Antibody variants against mouse Resistin-like alpha

The target, mouse Resistin-like alpha: DETIEIIVENKVKELLANPANYPSTVTKTLSCTSVKTMNRWASCPAGMTATGCACGFACGSWEIQSGDTCNCLCLLVDWTTARCCQLS

The starting antibody Fv: VH: QVQLVQSGAEVKKPGASVKVSCKASGYTFTDDAIHWVRQAPGQGLEWMGMIYPEKGLTKYNEKFKGKATMTSDTSASTAYMELSSLRSDDTAVYYCARTKYEQRKIDYWGQGTTVTVSS VL: DIVMTQSPSTLSASVGDRVTITCKASQSIRKSLAWYQQKPGKAPKLLISDATNLQSGVPSRFSGSGSGTEFTLTISSLQPDDFATYFCQQSAGGTVTFGQGTKLEIK

The site lies mostly on three target loops, M38 to R40, F57 to S61 and L73 to D78, with W41, Q65, T69 and N71 contributed by strands. It mixes hydrophobic side chains, such as F57, L75 and L76, with the charges of R40 and D78.

Antibody residues are marked HC (heavy chain) or LC (light chain) and numbered sequentially along each chain; unmarked residues belong to the target. All structures and outcomes here come from comparing computed models of the complex, and none is measured. Each trial makes an edit to the running best, which at first is the starting design.

Trial 1. HC M50->L changes a CDR-H2 methionine that rests against F57 and L76. Predicted binding is weaker, and the methionine stays. The variant cannot be placed reliably on the target, so its contacts offer no explanation, though a branched leucine may fit less easily here than a flexible methionine.

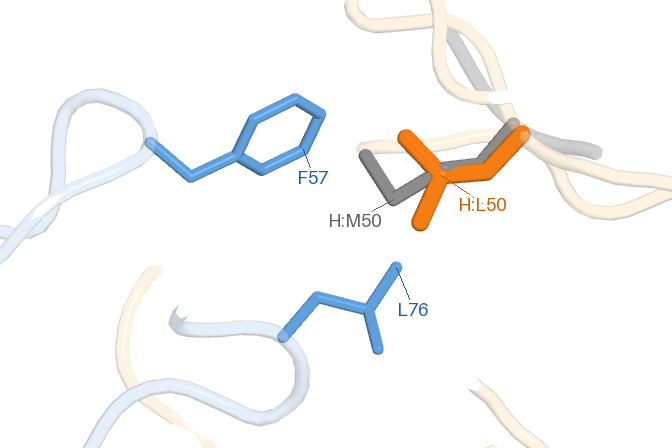
HC M50->L beside F57 and L76, with the old side chain in gray, the new one in orange and target residues in blue. In every panel, a dashed line is a polar contact in that particular model; the discussion ignores those that don't recur across predictions.

Trial 2. HC T99->N replaces a CDR-H3 threonine in contact with L75. The design is predicted to bind slightly better and becomes the running best. Asparagine still meets L75, and HC H35 now reaches L75 and L76, although HC Y52 loses F57. The small gain may reflect how the neighbouring residues settle around the target's leucines.

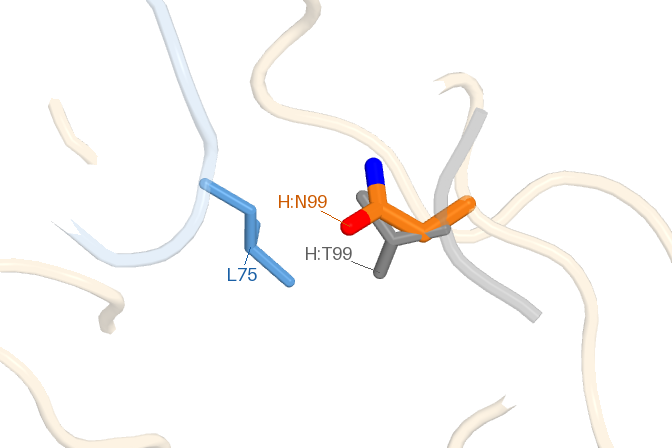
HC T99->N, shown with target L75.

Trial 3. HC N99->W puts tryptophan in place of that asparagine next to L75. Predicted binding is far weaker, so asparagine is retained. No dependable arrangement of the complex emerges. A reasonable guess is that the large indole ring has too little room.

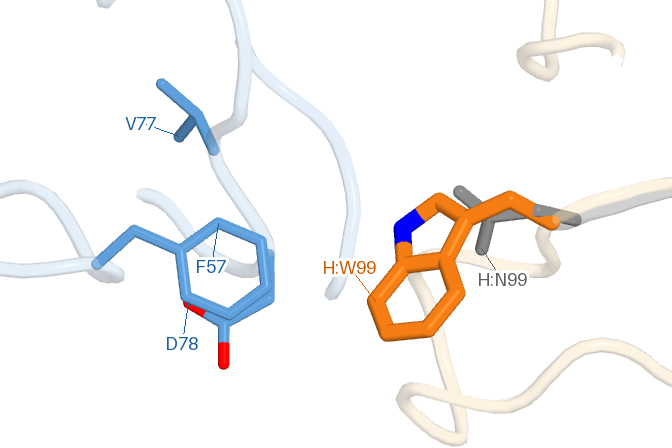
HC N99->W with target F57, V77 and D78, the old binder overlaid on the new pose.

Trial 4. LC G94->R gives a side chain to a CDR-L3 glycine whose backbone hydrogen-bonds to that of V77. This variant is predicted to bind far better, and the edit is carried forward. The arginine lies against D78 and forms a salt bridge with it, and HC K59 gains a bridge to the same aspartate. HC Y52 also returns to F57. The benefit probably combines added contact surface with positive charge beside an acidic residue.

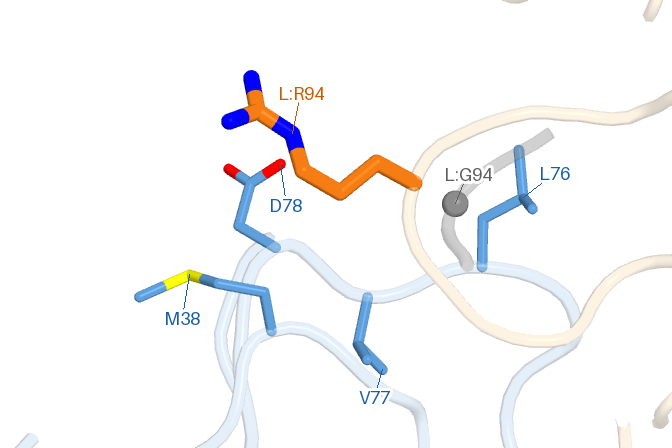
LC G94->R, shown with target M38, L76, V77 and D78.

Trial 5. HC T58->P alters a CDR-H2 residue that only grazes F57. Predicted binding is essentially unchanged, and the running best stands. Proline makes no consistent contact with the target, while nearby HC L57 loses F57 and CDR-H3 gains a little contact. The side chain at HC 58 seems to contribute little directly.

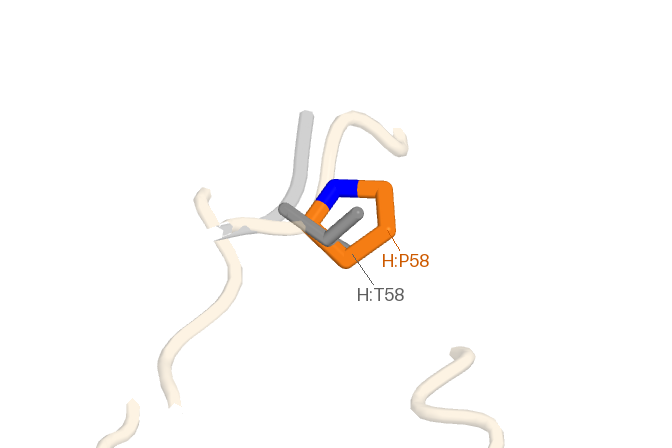
HC T58->P, with no target residue near enough to draw.

Trial 6. HC R104->Y replaces a CDR-H3 arginine that touches L73 and the similarly charged R40, and hydrogen-bonds to N71 and the C72 backbone. Predicted binding is probably weaker, and the edit is not kept. Tyrosine spreads over R40 and C72 through L75 and retains the C72 bond. However, the N71 bond goes, HC E102 loses its bond to S61 and contact with C74, and LC D50 loses a salt bridge to R40. Accommodating the ring may cost more than relieving the charge repulsion returns.

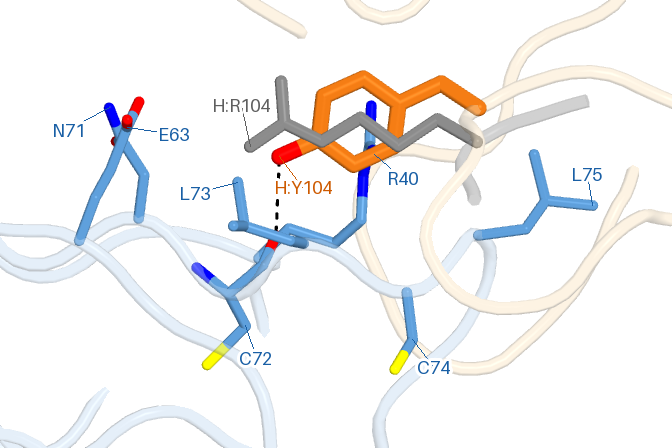
HC R104->Y among target R40, E63 and N71 through L75.

Trial 7. LC R30->A shortens a CDR-L1 arginine that lies against W41 and hydrogen-bonds to Q65. The design is predicted to bind far worse, and arginine remains. Alanine still touches W41 but cannot bond to Q65, and the bridge from HC K59 to D78 also disappears. A long side chain that covers the tryptophan and reaches a polar partner likely helps anchor this side of the interface.

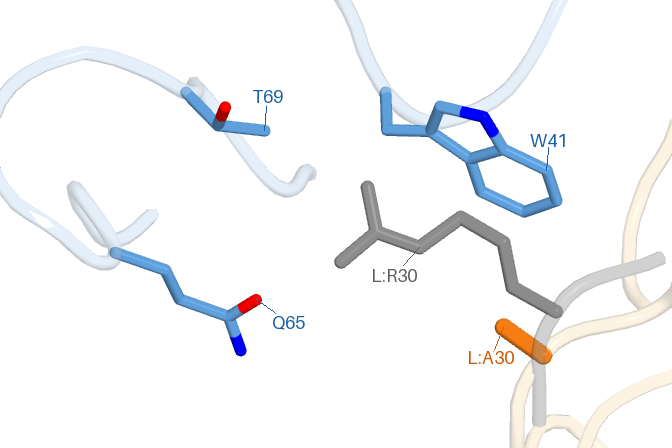
LC R30->A, shown with target W41, Q65 and T69.

Trial 8. HC L57->I exchanges a CDR-H2 leucine touching the target's F57 for its isomer. Predicted binding weakens, so leucine stays. Isoleucine also touches F57, while HC E102 loses its bond to the S61 backbone. The contacts do not clearly explain the result; branching closer to the backbone may alter the fit against the ring.

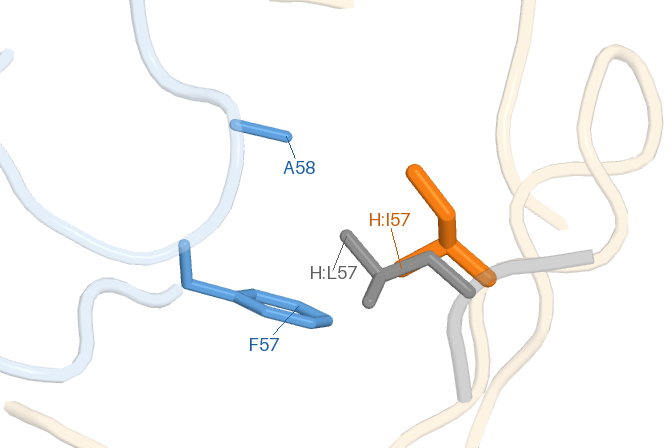
HC L57->I beside target F57 and A58.

Trial 9. HC R104->P removes the arginine that sits against R40 and L73 and bonds to N71 and C72. Predicted binding is slightly stronger, making this the running best. Proline only skims R40 and L73 through L75, and LC D50 loses its salt bridge and LC S91 a hydrogen bond to R40. Removing a positive charge beside R40, without introducing something as bulky as tyrosine, may just outweigh those losses.

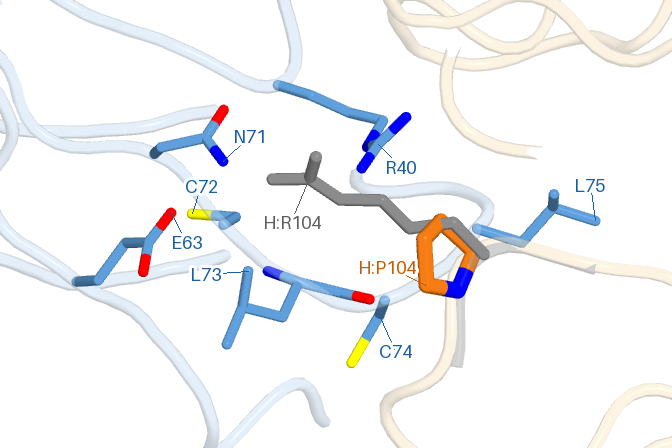
HC R104->P among target R40, E63 and N71 through L75.

Trial 10. HC Y101->I replaces a CDR-H3 tyrosine that touches A58 and hydrogen-bonds to the backbone of A58 and G60. The variant is predicted to bind worse and is set aside. Isoleucine makes only faint contact with L73 and C74, and neighbouring HC E102 lets go of S61 and C74. Tyrosine's reach and hydroxyl appear to suit this loop, whose small residues leave the backbone accessible.

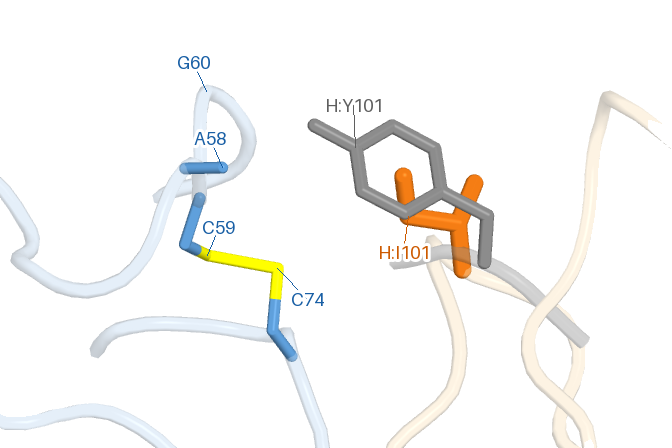
HC Y101->I, shown with target A58, C59, G60 and C74.

Trial 11. LC G93->W changes the CDR-L3 glycine that, in the running best, shares a backbone hydrogen bond with V77. There is no appreciable change in predicted binding, and glycine is kept. Tryptophan settles against N39 and W41, and LC D50 regains its bridge to R40, but the V77 bond and the bridge from LC R94 to D78 are lost. Gains and losses plausibly cancel.

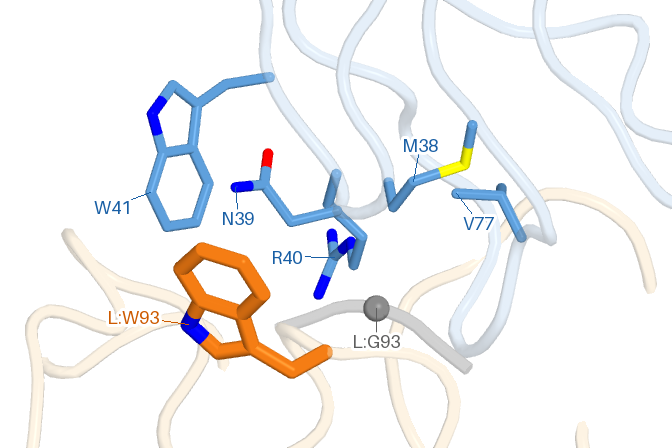
LC G93->W with target M38, N39, R40, W41 and V77.

Trial 12. HC Q103->E adds a negative charge at a CDR-H3 position in light contact with L73, C74 and L75. Predicted binding holds about level, leaving the running best as it is. Glutamate brushes the same residues, and nothing else shifts. It is close to glutamine in shape, and its charge apparently finds no partner.

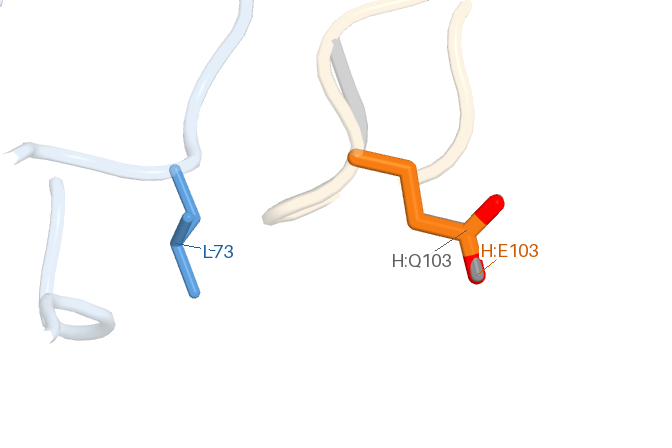
HC Q103->E beside target L73.

Trial 13. LC I29->M changes a CDR-L1 residue at the fringe of W41. The design is predicted to bind about as well as before, and isoleucine stays. Methionine remains just as peripheral, although HC P104 and LC V96 gain contact with L75. Neither side chain seems to engage W41 enough to matter.

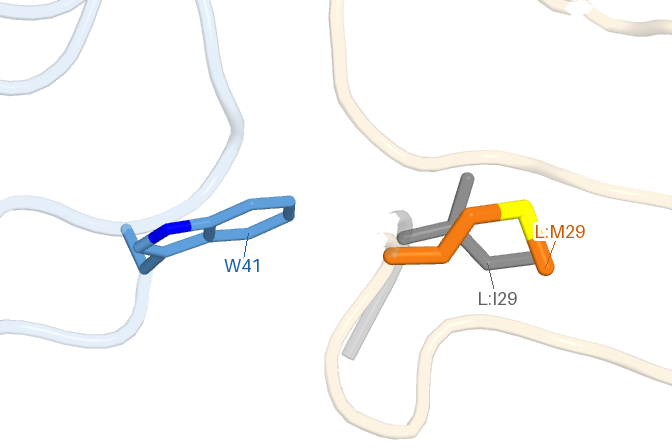
LC I29->M beside target W41.

Trial 14. HC Q103->R puts a positive charge in place of the glutamine that brushes L73 through L75. Predicted binding is weaker, and the edit is dropped. Arginine itself hardly meets the target, while HC E102 loses its hold on S61 and C74. Since glutamate is tolerated here, arginine's extra length or opposite charge may unsettle the loop.

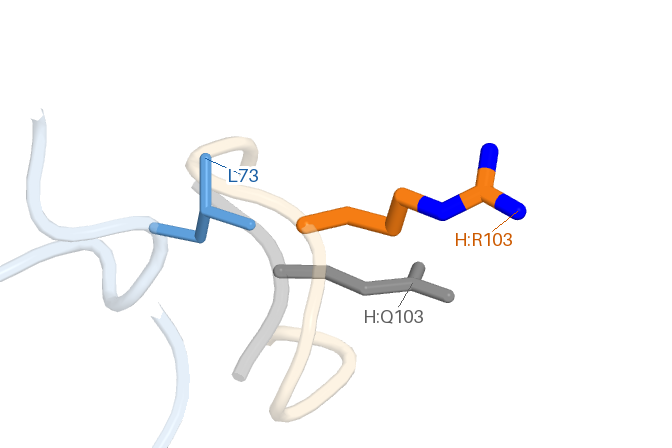
HC Q103->R beside target L73.

Trial 15. HC P104->L replaces the proline that skims R40 and L73 through L75. Predicted binding is much the same, so proline remains. Leucine makes fuller contact with R40, L73 and C74, while HC E102 loses its S61 bond and C74 contact. The tie suggests that proline's rigidity is not essential, and that an uncharged, non-aromatic side chain is enough.

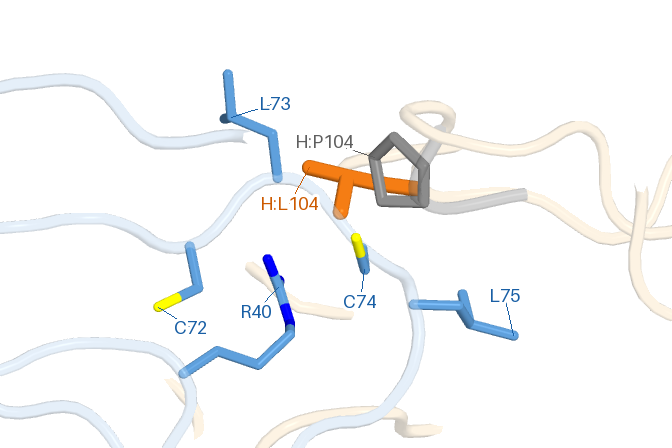
HC P104->L among target R40 and C72 through L75.

Trial 16. HC N99->T restores the starting threonine where asparagine contacts L75. The design is predicted to bind worse, and asparagine is retained. Threonine now scarcely reaches L75, and HC E102 disengages from S61 and C74. This agrees with trial 2 and suggests that asparagine helps seat CDR-H3 on the target.

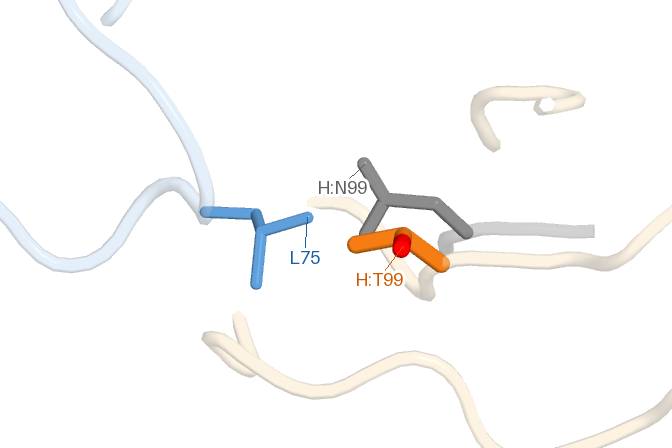
HC N99->T, shown with target L75.

Trial 17. LC R30->Y substitutes an aromatic residue for the arginine that meets W41 and bonds to Q65. Predicted binding is weaker, so arginine stays. Tyrosine touches W41, Q65 and T69 and keeps a hydrogen bond to Q65, while LC R94 loses its bridge to D78. The local contacts do not explain the decline, but with alanine also faring worse, arginine's charge or flexible reach may matter.

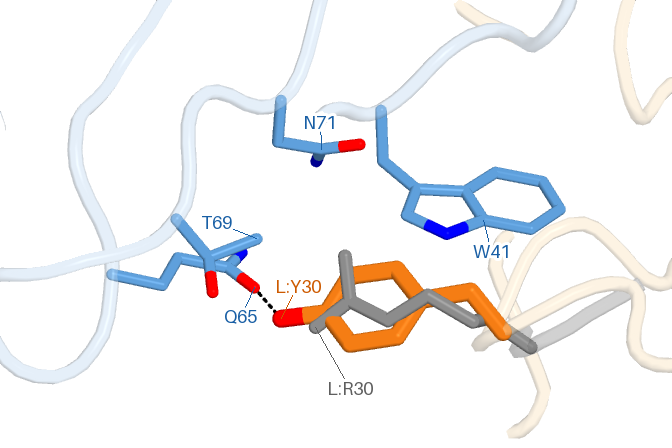
LC R30->Y with target W41, Q65, T69 and N71.

Trial 18. LC G93->D places an acid at the glycine whose backbone bonds to V77. Predicted binding hardly moves, and the edit is not carried forward. Aspartate lies loosely near M38, N39, L76 and V77, and both the V77 bond and the bridge from LC R94 to D78 disappear. As in trial 11, that bridge is lost at no evident net cost, so it is probably only part of what LC R94 provides.

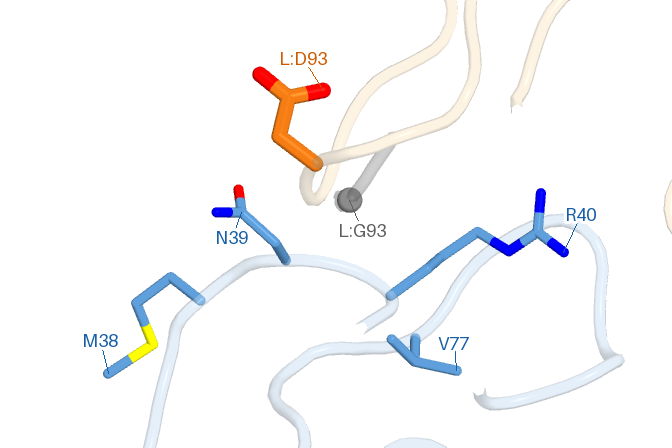
LC G93->D with target M38, N39, R40 and V77.

The overall best is the design from trial 9, which carries HC T99->N, HC R104->P and LC G94->R. It is predicted to bind far better than the start, with the largest step coming from LC G94->R. Its interface is modelled with moderate confidence.

Its sequence: VH: QVQLVQSGAEVKKPGASVKVSCKASGYTFTDDAIHWVRQAPGQGLEWMGMIYPEKGLTKYNEKFKGKATMTSDTSASTAYMELSSLRSDDTAVYYCARNKYEQPKIDYWGQGTTVTVSS VL: DIVMTQSPSTLSASVGDRVTITCKASQSIRKSLAWYQQKPGKAPKLLISDATNLQSGVPSRFSGSGSGTEFTLTISSLQPDDFATYFCQQSAGRTVTFGQGTKLEIK

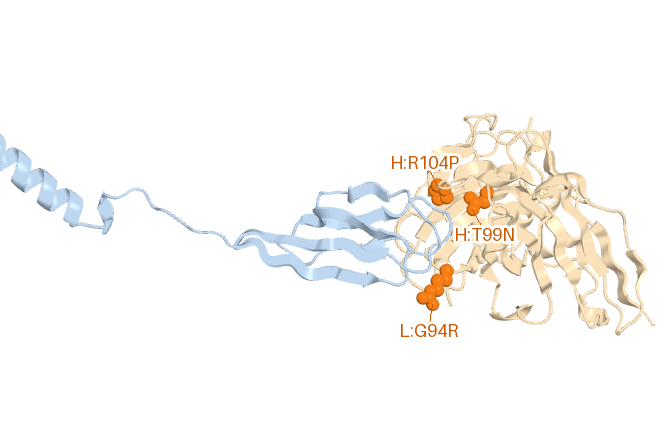
The whole final complex, with the target in pale blue, the binder in pale orange and side chains that differ from the start as orange spheres.

Against this target, the predictions favor a hydrophobic centre with well-placed positive charges around it. LC 94 benefits from arginine against D78, joined there by HC K59, and LC 30 does best with arginine against W41 and Q65. HC M50, HC Y52 and HC L57 gather around F57, while HC W47 and LC V96 meet L76. L75 is covered by HC I106, LC S91 and HC 99, where asparagine is preferred. The backbone from A58 to S61 calls for hydrogen-bonding partners, supplied by HC Y101 and HC E102. Beside R40, HC 104 slightly favors an uncharged, non-aromatic residue such as proline or leucine.

The predictions argue against tryptophan at HC 99, arginine at HC 103, isoleucine at HC 101, alanine or tyrosine at LC 30, and probably tyrosine at HC 104. Even conservative swaps at HC 50 and HC 57 weaken predicted binding, whereas HC 58, LC 29 and LC 93 tolerate the edits tried without benefiting. Touching more of the target is no guarantee of stronger predicted binding, so each side chain is best judged together with what its neighbours gain or lose.